# Side-chain choices in an antibody against the ribonuclease P protein

The target was the protein component of ribonuclease P from Nitrosomonadales, part of the enzyme that trims the 5′ ends of precursor tRNAs.

Target sequence: MQTLVMLKKTDEFSSVFSFRKRISSHFFVVHYRPSLSPSMRVGFVVAKKVAKHAVERNYMRRVLREVCRHGLTVSLTADVVIQVQKKFIKQDFSQVNQELNVILNKIQKKLNGE

The binder was an antibody Fv, with these starting sequences: VH: QVQLQESGPGLVKPSETLSLTCTVSGFLEINDQLHWVRQAPGKGLEWLGVIALNGITHYNTPFTSRLTISVDTSKNQFSLKLSSVTAADTAVYYCARETNGPIPHWGQGTLVTVSS VL: EIVLTQSPDFQSVTPKEKVTITCRASQSVVFSLHWYQQKPDQSPKLLIKHATTLNSGIPSRFSGSGSGTDFTLTINSLEAEDAATYYCQQNAEILVTFGQGTKLEIK

Modelled complex:
Amino acid sequence: MQTLVMLKKTDEFSSVFSFRKRISSHFFVVHYRPSLSPSMRVGFVVAKKVAKHAVERNYMRRVLREVCRHGLTVSLTADVVIQVQKKFIKQDFSQVNQELNVILNKIQKKLNGE
Amino acid sequence: QVQLQESGPGLVKPSETLSLTCTVSGFLEINDQLHWVRQAPGKGLEWLGVIALNGITHYNTPFTSRLTISVDTSKNQFSLKLSSVTAADTAVYYCARETNGPIPHWGQGTLVTVSS
Amino acid sequence: EIVLTQSPDFQSVTPKEKVTITCRASQSVVFSLHWYQQKPDQSPKLLIKHATTLNSGIPSRFSGSGSGTDFTLTINSLEAEDAATYYCQQNAEILVTFGQGTKLEIK
């Protein structure tokens, strides 16, 4: 299980966004940049335009936290912001997990110069 | 609804500085980035540069020596300065707001003519 | 720099026909490819985001496909109002690029 640190401050999110690297999938846009941190730092963005109700947004954040703690097959030394671009529900879990792992694997390759 | 509006002089003399301001209505989100794009008459879209809300800029390579983009988040404004203009800089100038890659919000555009 | 090359540059089309426009990227952008419509004297309008996702308010006759380097915008059953110039745009890397544009005219 990877040690997971959350991005919390506005300037931490802005640092990732202004680096202007991203990979998209059906459910996500994942922004990233290199970090000096020994572990991945992750932030989540779930906007009201994606899901009107707070319970839906909180559900999605909880799923993302679970996937990042337990479901990932890669480990990064990067700052990552996971933006949800489409609402997902419980039946989507397998696809959500697969998409995030594919994206993070691609980020690892790009950060390693591949 | 989000709206952007360009403002500034429509006529600029050669060798002078083209200066435009874009006013953004609505709340700017942390992941928004603000672009300038131009289109010469009868030509395609040409990306000039982008500014993030933290002030970090990236410029298209041909413009790095002449282009300055700045933002004032307290006024929801960002600006363009293009120095040493020539007739080749005559174009419609658009400001635009990006959210996560696609650019869904564009100003109406303003024609700037570079002429004596 | 990622170069986007559209094909064709120009196409004269008949209403109700299926129209296909292609965009090829010089290196992979994965899904970070977006499509815009621009009518004369108007601002660009976002049609398709992230290669395949229809933007809100865009008619379902528009669709996008592809990933990586090869992308397609399709208009099923063209309407007269679709006469416009179409651009692809990538935003996968630090610098943004646009394709050179594809102009559609109605016969």

The site ran from a target helix bearing T10 to F19, through R20, into a strand bearing K21 to S24 and the loop beyond it. Target Q85, K106 and K110 lay nearby. Residues are numbered sequentially along each chain, without an antibody numbering scheme.

All structures and binding outcomes here were predicted computationally, not measured. Each step made one or two replacements in the working design, meaning the best design up to that point, and was compared with it.

## 1. Heavy-chain E98H

The binder with heavy-chain E98H was predicted to bind far less avidly than the starting design. In CDR-H3, E98 had formed salt bridges with target R20 and R22, whereas the histidine variant could not be placed reliably on the target. Histidine is mostly neutral, so the two arginines probably lost a needed countercharge. E98 stayed.

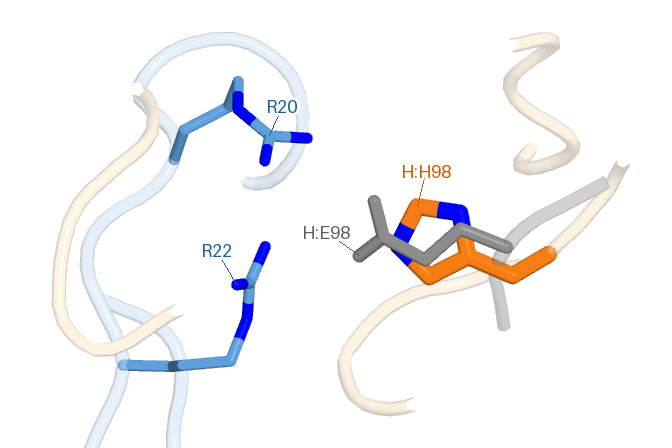
Heavy-chain E98H is laid onto the earlier pose, with the old side chain in gray, the new one in orange, and target R20 and R22 in blue. Throughout, dashed lines are the polar contacts of just the one model drawn; only those that persist from model to model count as bonds in the text.

## 2. Heavy-chain V50Q and light-chain H50W

The predicted effect of heavy-chain V50Q with light-chain H50W was strongly unfavorable, and both were dropped. V50 had rested against target R20, while H50 had contacted and hydrogen-bonded to target Q85. No trustworthy arrangement emerged for the variant. Either larger side chain might have crowded the interface, but their effects could not be separated.

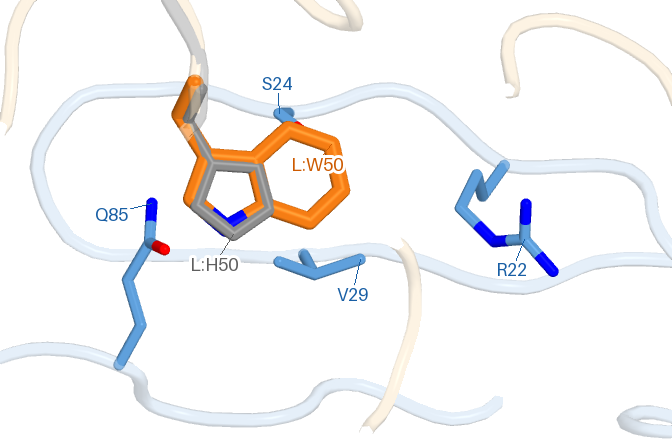
Light-chain H50W is overlaid on the earlier pose beside target R22, S24, V29 and Q85.

## 3. Light-chain V30D

Relative to the working design, light-chain V30D strengthened the predicted association. This CDR-L1 position exchanged a nonpolar contact with target I23 for a salt bridge to target K106. The backbones of light-chain F31 and S32 also gained hydrogen bonds to target S24, although heavy-chain N100 lost one to target H31. Pairing an acid with the lysine plausibly settled the loop against the target. D30 was carried forward.

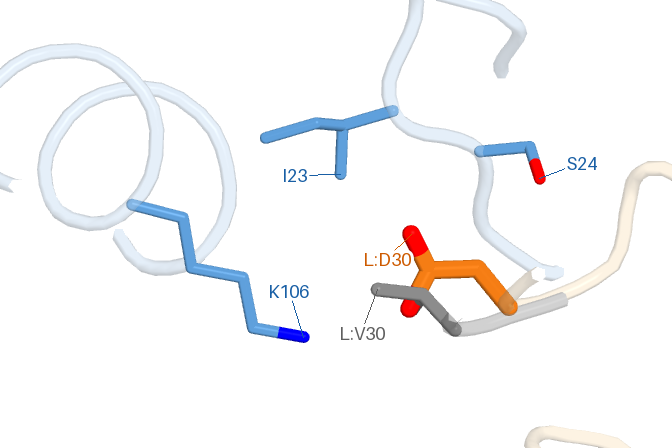
Light-chain V30D is shown with target I23, S24 and K106.

## 4. Light-chain A92F

With light-chain A92F, the binder was expected to bind less avidly. In CDR-L3, alanine had only grazed target R22, and phenylalanine made similarly marginal contact with target K21 and K110. Meanwhile, the two newly gained backbone hydrogen bonds to target S24 disappeared. The ring may have disturbed neighboring CDR-L1 while offering little in return, and A92 was retained.

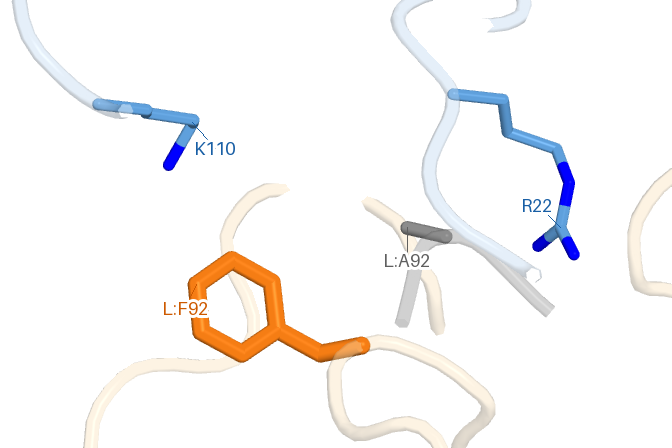
Light-chain A92F is shown with target R22 and K110.

## 5. Heavy-chain A52T

Heavy-chain A52T had an unfavorable computed effect on binding. The CDR-H2 alanine had sat against target S18, and threonine kept that contact while adding a hydrogen bond to it. The contacts therefore did not explain the decline, though a branched side chain may have fitted poorly so close to the helix. Alanine remained.

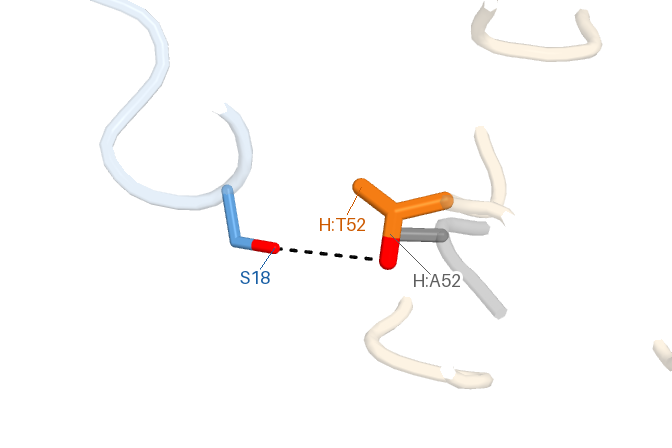
Heavy-chain A52T is shown beside target S18.

## 6. Light-chain I94Q

Light-chain I94Q strengthened the modelled association and entered the working design. Isoleucine had touched target R20 and K21 and hydrogen-bonded to R20 through its backbone. Glutamine preserved these contacts and added a hydrogen bond to the backbone of target F19, which a hydrocarbon side chain cannot make. Next to it in CDR-L3, E93 gained a salt bridge to target K110. Both additions may have contributed.

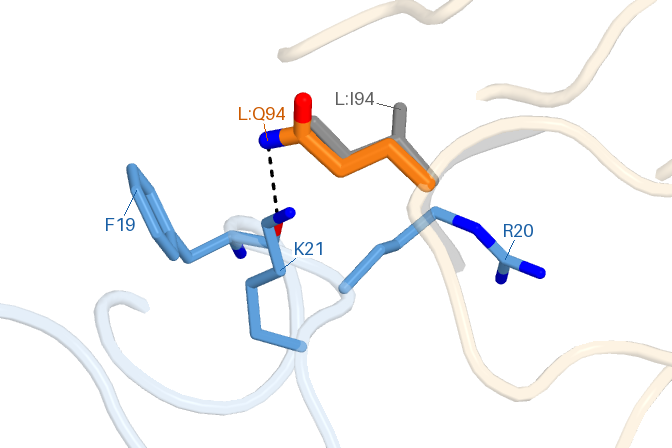
Light-chain I94Q is shown with target F19, R20 and K21.

## 7. Heavy-chain E98A and light-chain H50R

The binder carrying heavy-chain E98A and light-chain H50R was predicted to bind far less avidly, so neither was kept. E98 had paired with target R20 and R22, and H50 had leaned on target Q85, but the variant's position was too uncertain to assign contacts. Removing an acid and adding a base probably suited this basic site poorly. That agreed with step 1, although neither replacement was isolated here.

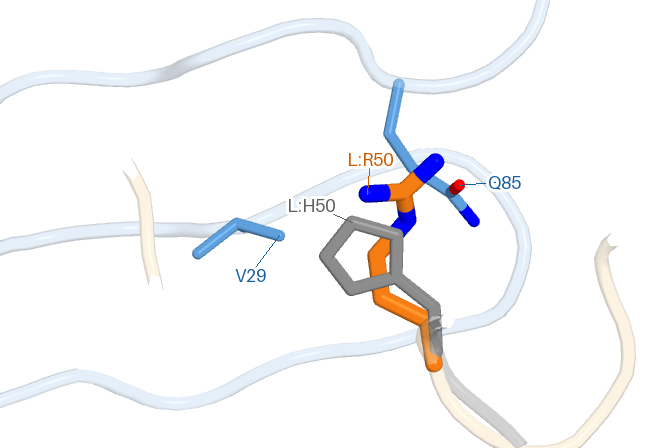
Light-chain H50R is overlaid on the earlier pose near target V29 and Q85.

## 8. Heavy-chain Q33K

For heavy-chain Q33K, the predicted effect on binding was severely unfavorable. In CDR-H1, Q33 had hydrogen-bonded to the backbone of target F17 and to target R20, against which it also lay. The lysine variant yielded no dependable complex. An amide both donates and accepts hydrogen bonds, whereas charged lysine only donates and would likely repel the arginine. Q33 stayed.

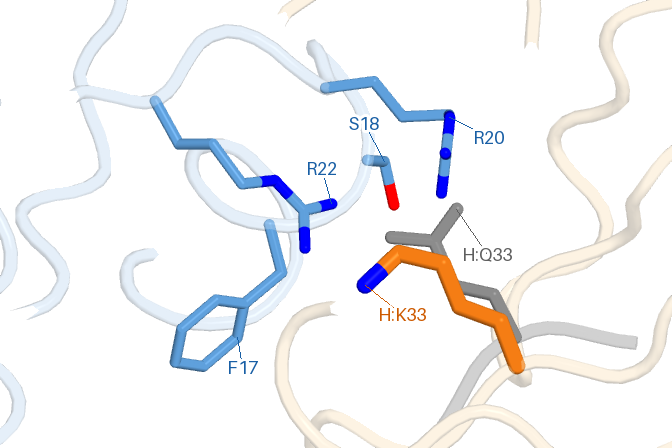
Heavy-chain Q33K is shown with target F17, S18, R20 and R22.

## 9. Heavy-chain A52V and light-chain F31R

Together, heavy-chain A52V and light-chain F31R weakened the predicted association and were set aside. Valine still touched target S18, but heavy-chain N54 lost its hydrogen bond to that serine. Arginine kept phenylalanine's contacts with target S24 and S25, but not the backbone hydrogen bond to S24. New hydrogen bonds from light-chain N91 to target R20 and R22, and between the backbones of light-chain A92 and target R22, evidently did not compensate. Added bulk, added positive charge or both could have been responsible.

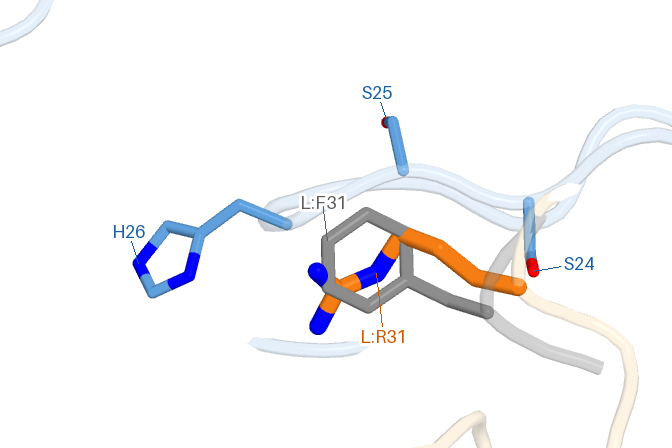
Light-chain F31R is shown with target S24, S25 and H26.

## 10. Light-chain T53E

The binder with light-chain T53E was expected to bind about as avidly as the working design. Neither residue at this CDR-L2 position made a persistent target contact, and the only gain elsewhere was heavy-chain N54 touching target S14. Negative charge without a steady partner apparently offered little, and T53 was kept.

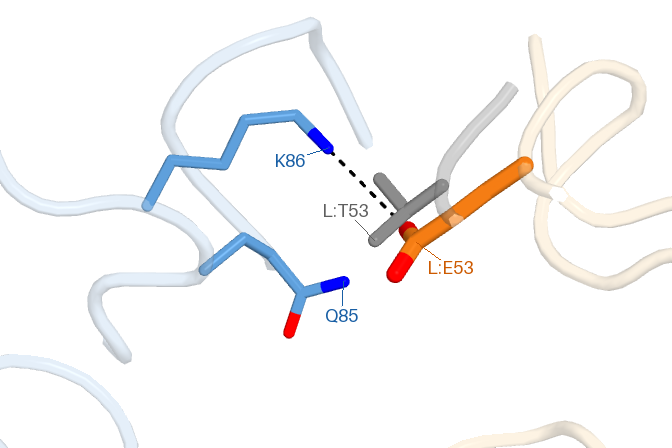
Light-chain T53E is shown with target Q85 and K86.

## 11. Light-chain F31Q and Q94L

The computed effect of light-chain F31Q with Q94L was strongly unfavorable. Position 31 lost its hold on target S24 and S25. Leucine at 94 still touched target R20, but gave up the contact with target K21 and the hydrogen bonds to F19 and R20. Light-chain S32 also lost its bonds to target S24, and light-chain E93 its bridge to target K110.

In return, heavy-chain N100 met target H31 and light-chain N91 hydrogen-bonded to target R22. Loosening two light-chain loops at once probably outweighed those gains, and the pair was discarded.

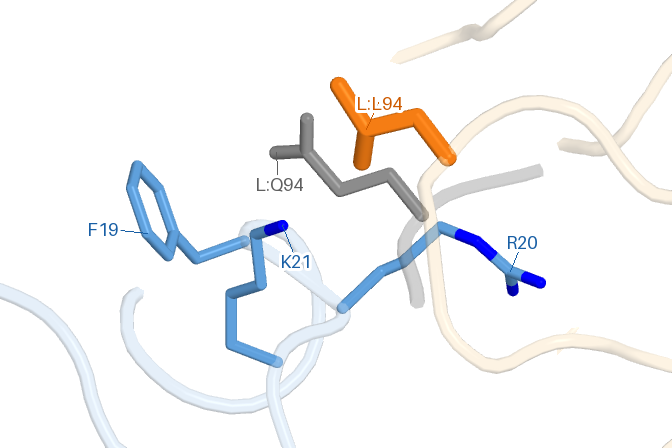
Light-chain Q94L is shown with target F19, R20 and K21.

## 12. Heavy-chain Q33W

Heavy-chain Q33W greatly weakened the modelled association. Tryptophan lay against target F17, S18 and R20 but made neither of glutamine's hydrogen bonds, and heavy-chain A52 lost contact with target S18. Taken with step 8, this suggested a need for the amide's size and bonding pattern that neither charge nor bulk could meet. Glutamine was retained.

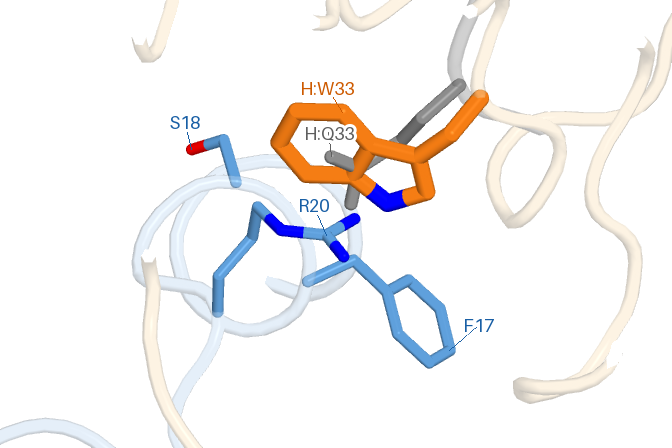
Heavy-chain Q33W is shown with target F17, S18 and R20.

## 13. Heavy-chain N54Y

With heavy-chain N54Y, the binder was predicted to bind less avidly. This CDR-H2 position traded a hydrogen bond to target S18 for contacts with target D11 and S14, and the bridge between light-chain E93 and target K110 was lost. The short polar side chain seemed better matched to the serine than a large ring was to the polar surface nearby. N54 remained.

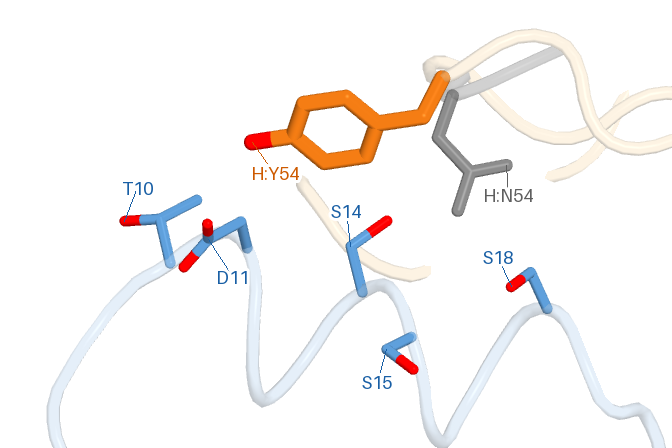
Heavy-chain N54Y is shown with target T10, D11, S14, S15 and S18.

## 14. Heavy-chain I30Y and light-chain F31M

Heavy-chain I30Y with light-chain F31M had a favorable predicted effect, and both were carried forward. In the working design, I30 of CDR-H1 had reached only target T10, while tyrosine also covered F13 and F17. Methionine kept the backbone hydrogen bond to target S24 and the contact with S25, though it no longer nestled against S24. Light-chain A92 gained a backbone-to-backbone bond with target R22, and light-chain Q94 lost one backbone bond to target R20. Aromatic packing on the helix was a plausible cause of the gain, but neither replacement was tested alone.

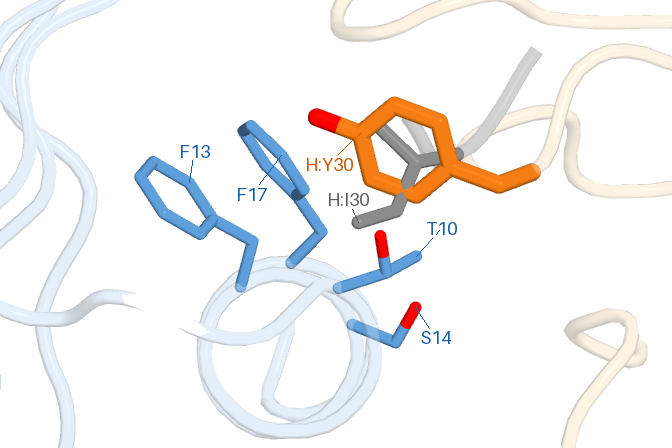
Heavy-chain I30Y is shown with target T10, F13, S14 and F17.

## 15. Light-chain M31Q and E93S

Relative to the working design, light-chain M31Q with E93S weakened the computed association. Glutamine touched target S24 and S25 and hydrogen-bonded to the backbone of target H26, but lacked methionine's backbone bond to S24. Serine merely brushed target R20, whereas E93 had bridged to target K21 and K110. The backbone bond between light-chain A92 and target R22 also went. The lost charge pairs were a likely contributor, and neither replacement was kept.

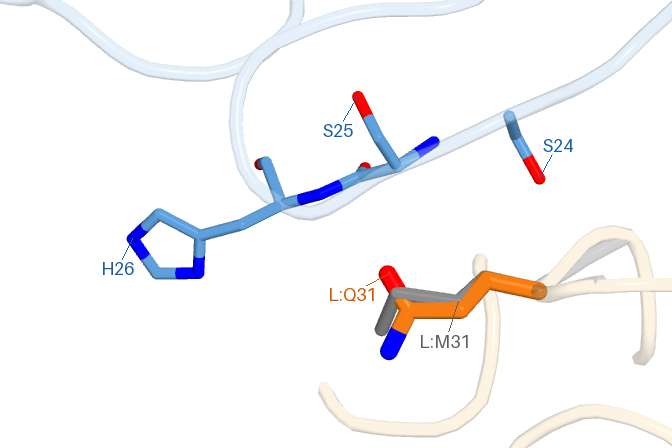
Light-chain M31Q is shown with target S24, S25 and H26.

## 16. Heavy-chain A52L and light-chain E93A

The binder with heavy-chain A52L and light-chain E93A was expected to bind less avidly. Leucine reached target F17 as well as S18, while alanine at 93 gave up the bridges to target K21 and K110 and scarcely met R20. Light-chain Q94 regained a backbone bond to target R20, but heavy-chain Q33 stopped resting against that arginine. Crowding, lost charge or both may have mattered, and the pair was dropped.

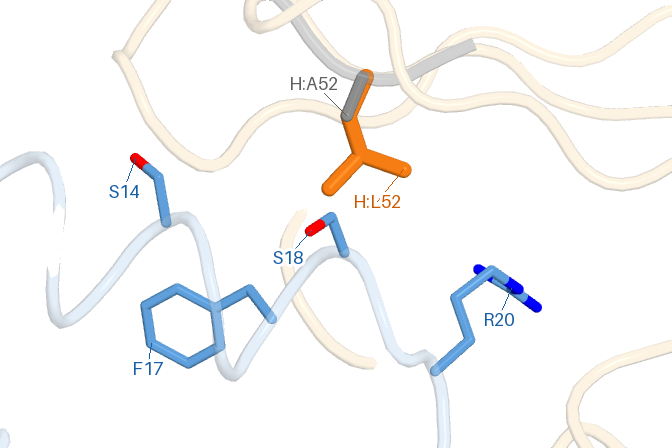
Heavy-chain A52L is shown with target S14, F17, S18 and R20.

## The final design and what the target favored

The best design overall came from step 14: VH: QVQLQESGPGLVKPSETLSLTCTVSGFLEYNDQLHWVRQAPGKGLEWLGVIALNGITHYNTPFTSRLTISVDTSKNQFSLKLSSVTAADTAVYYCARETNGPIPHWGQGTLVTVSS VL: EIVLTQSPDFQSVTPKEKVTITCRASQSVDMSLHWYQQKPDQSPKLLIKHATTLNSGIPSRFSGSGSGTDFTLTINSLEAEDAATYYCQQNAEQLVTFGQGTKLEIK

It carried heavy-chain I30Y and light-chain V30D, F31M and I94Q. It was predicted to bind far better than the start, and its interface was modelled with confidence.

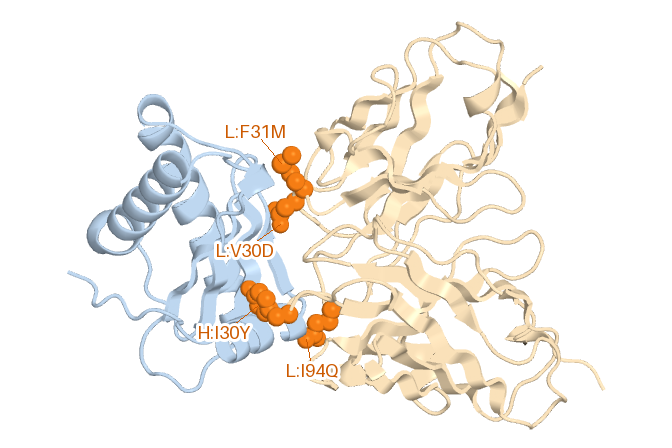
The whole final complex is shown with the target in pale blue, the binder in pale orange, and side chains that differ from the start as orange spheres.

The predictions favored acids with definite partners: heavy-chain E98 at target R20 and R22, light-chain D30 at target K106, and probably light-chain E93 at target K21 and K110, though E93 was only replaced in pairs. They also favored amides, with heavy-chain Q33 bonding to target F17 and R20, heavy-chain N54 to target S18, and light-chain Q94 to the target F19 backbone. Along the target helix, they preferred a small alanine at heavy-chain 52, and tyrosine at heavy-chain 30 when accompanied by methionine at light-chain 31.

The predictions argued against removing paired acids, bringing positive charge near the target's arginines, enlarging heavy-chain 52, or placing large rings at heavy-chain 33, heavy-chain 54 or light-chain 92. Above all, they favored preserving the charged and hydrogen-bonded network around target R20 and R22.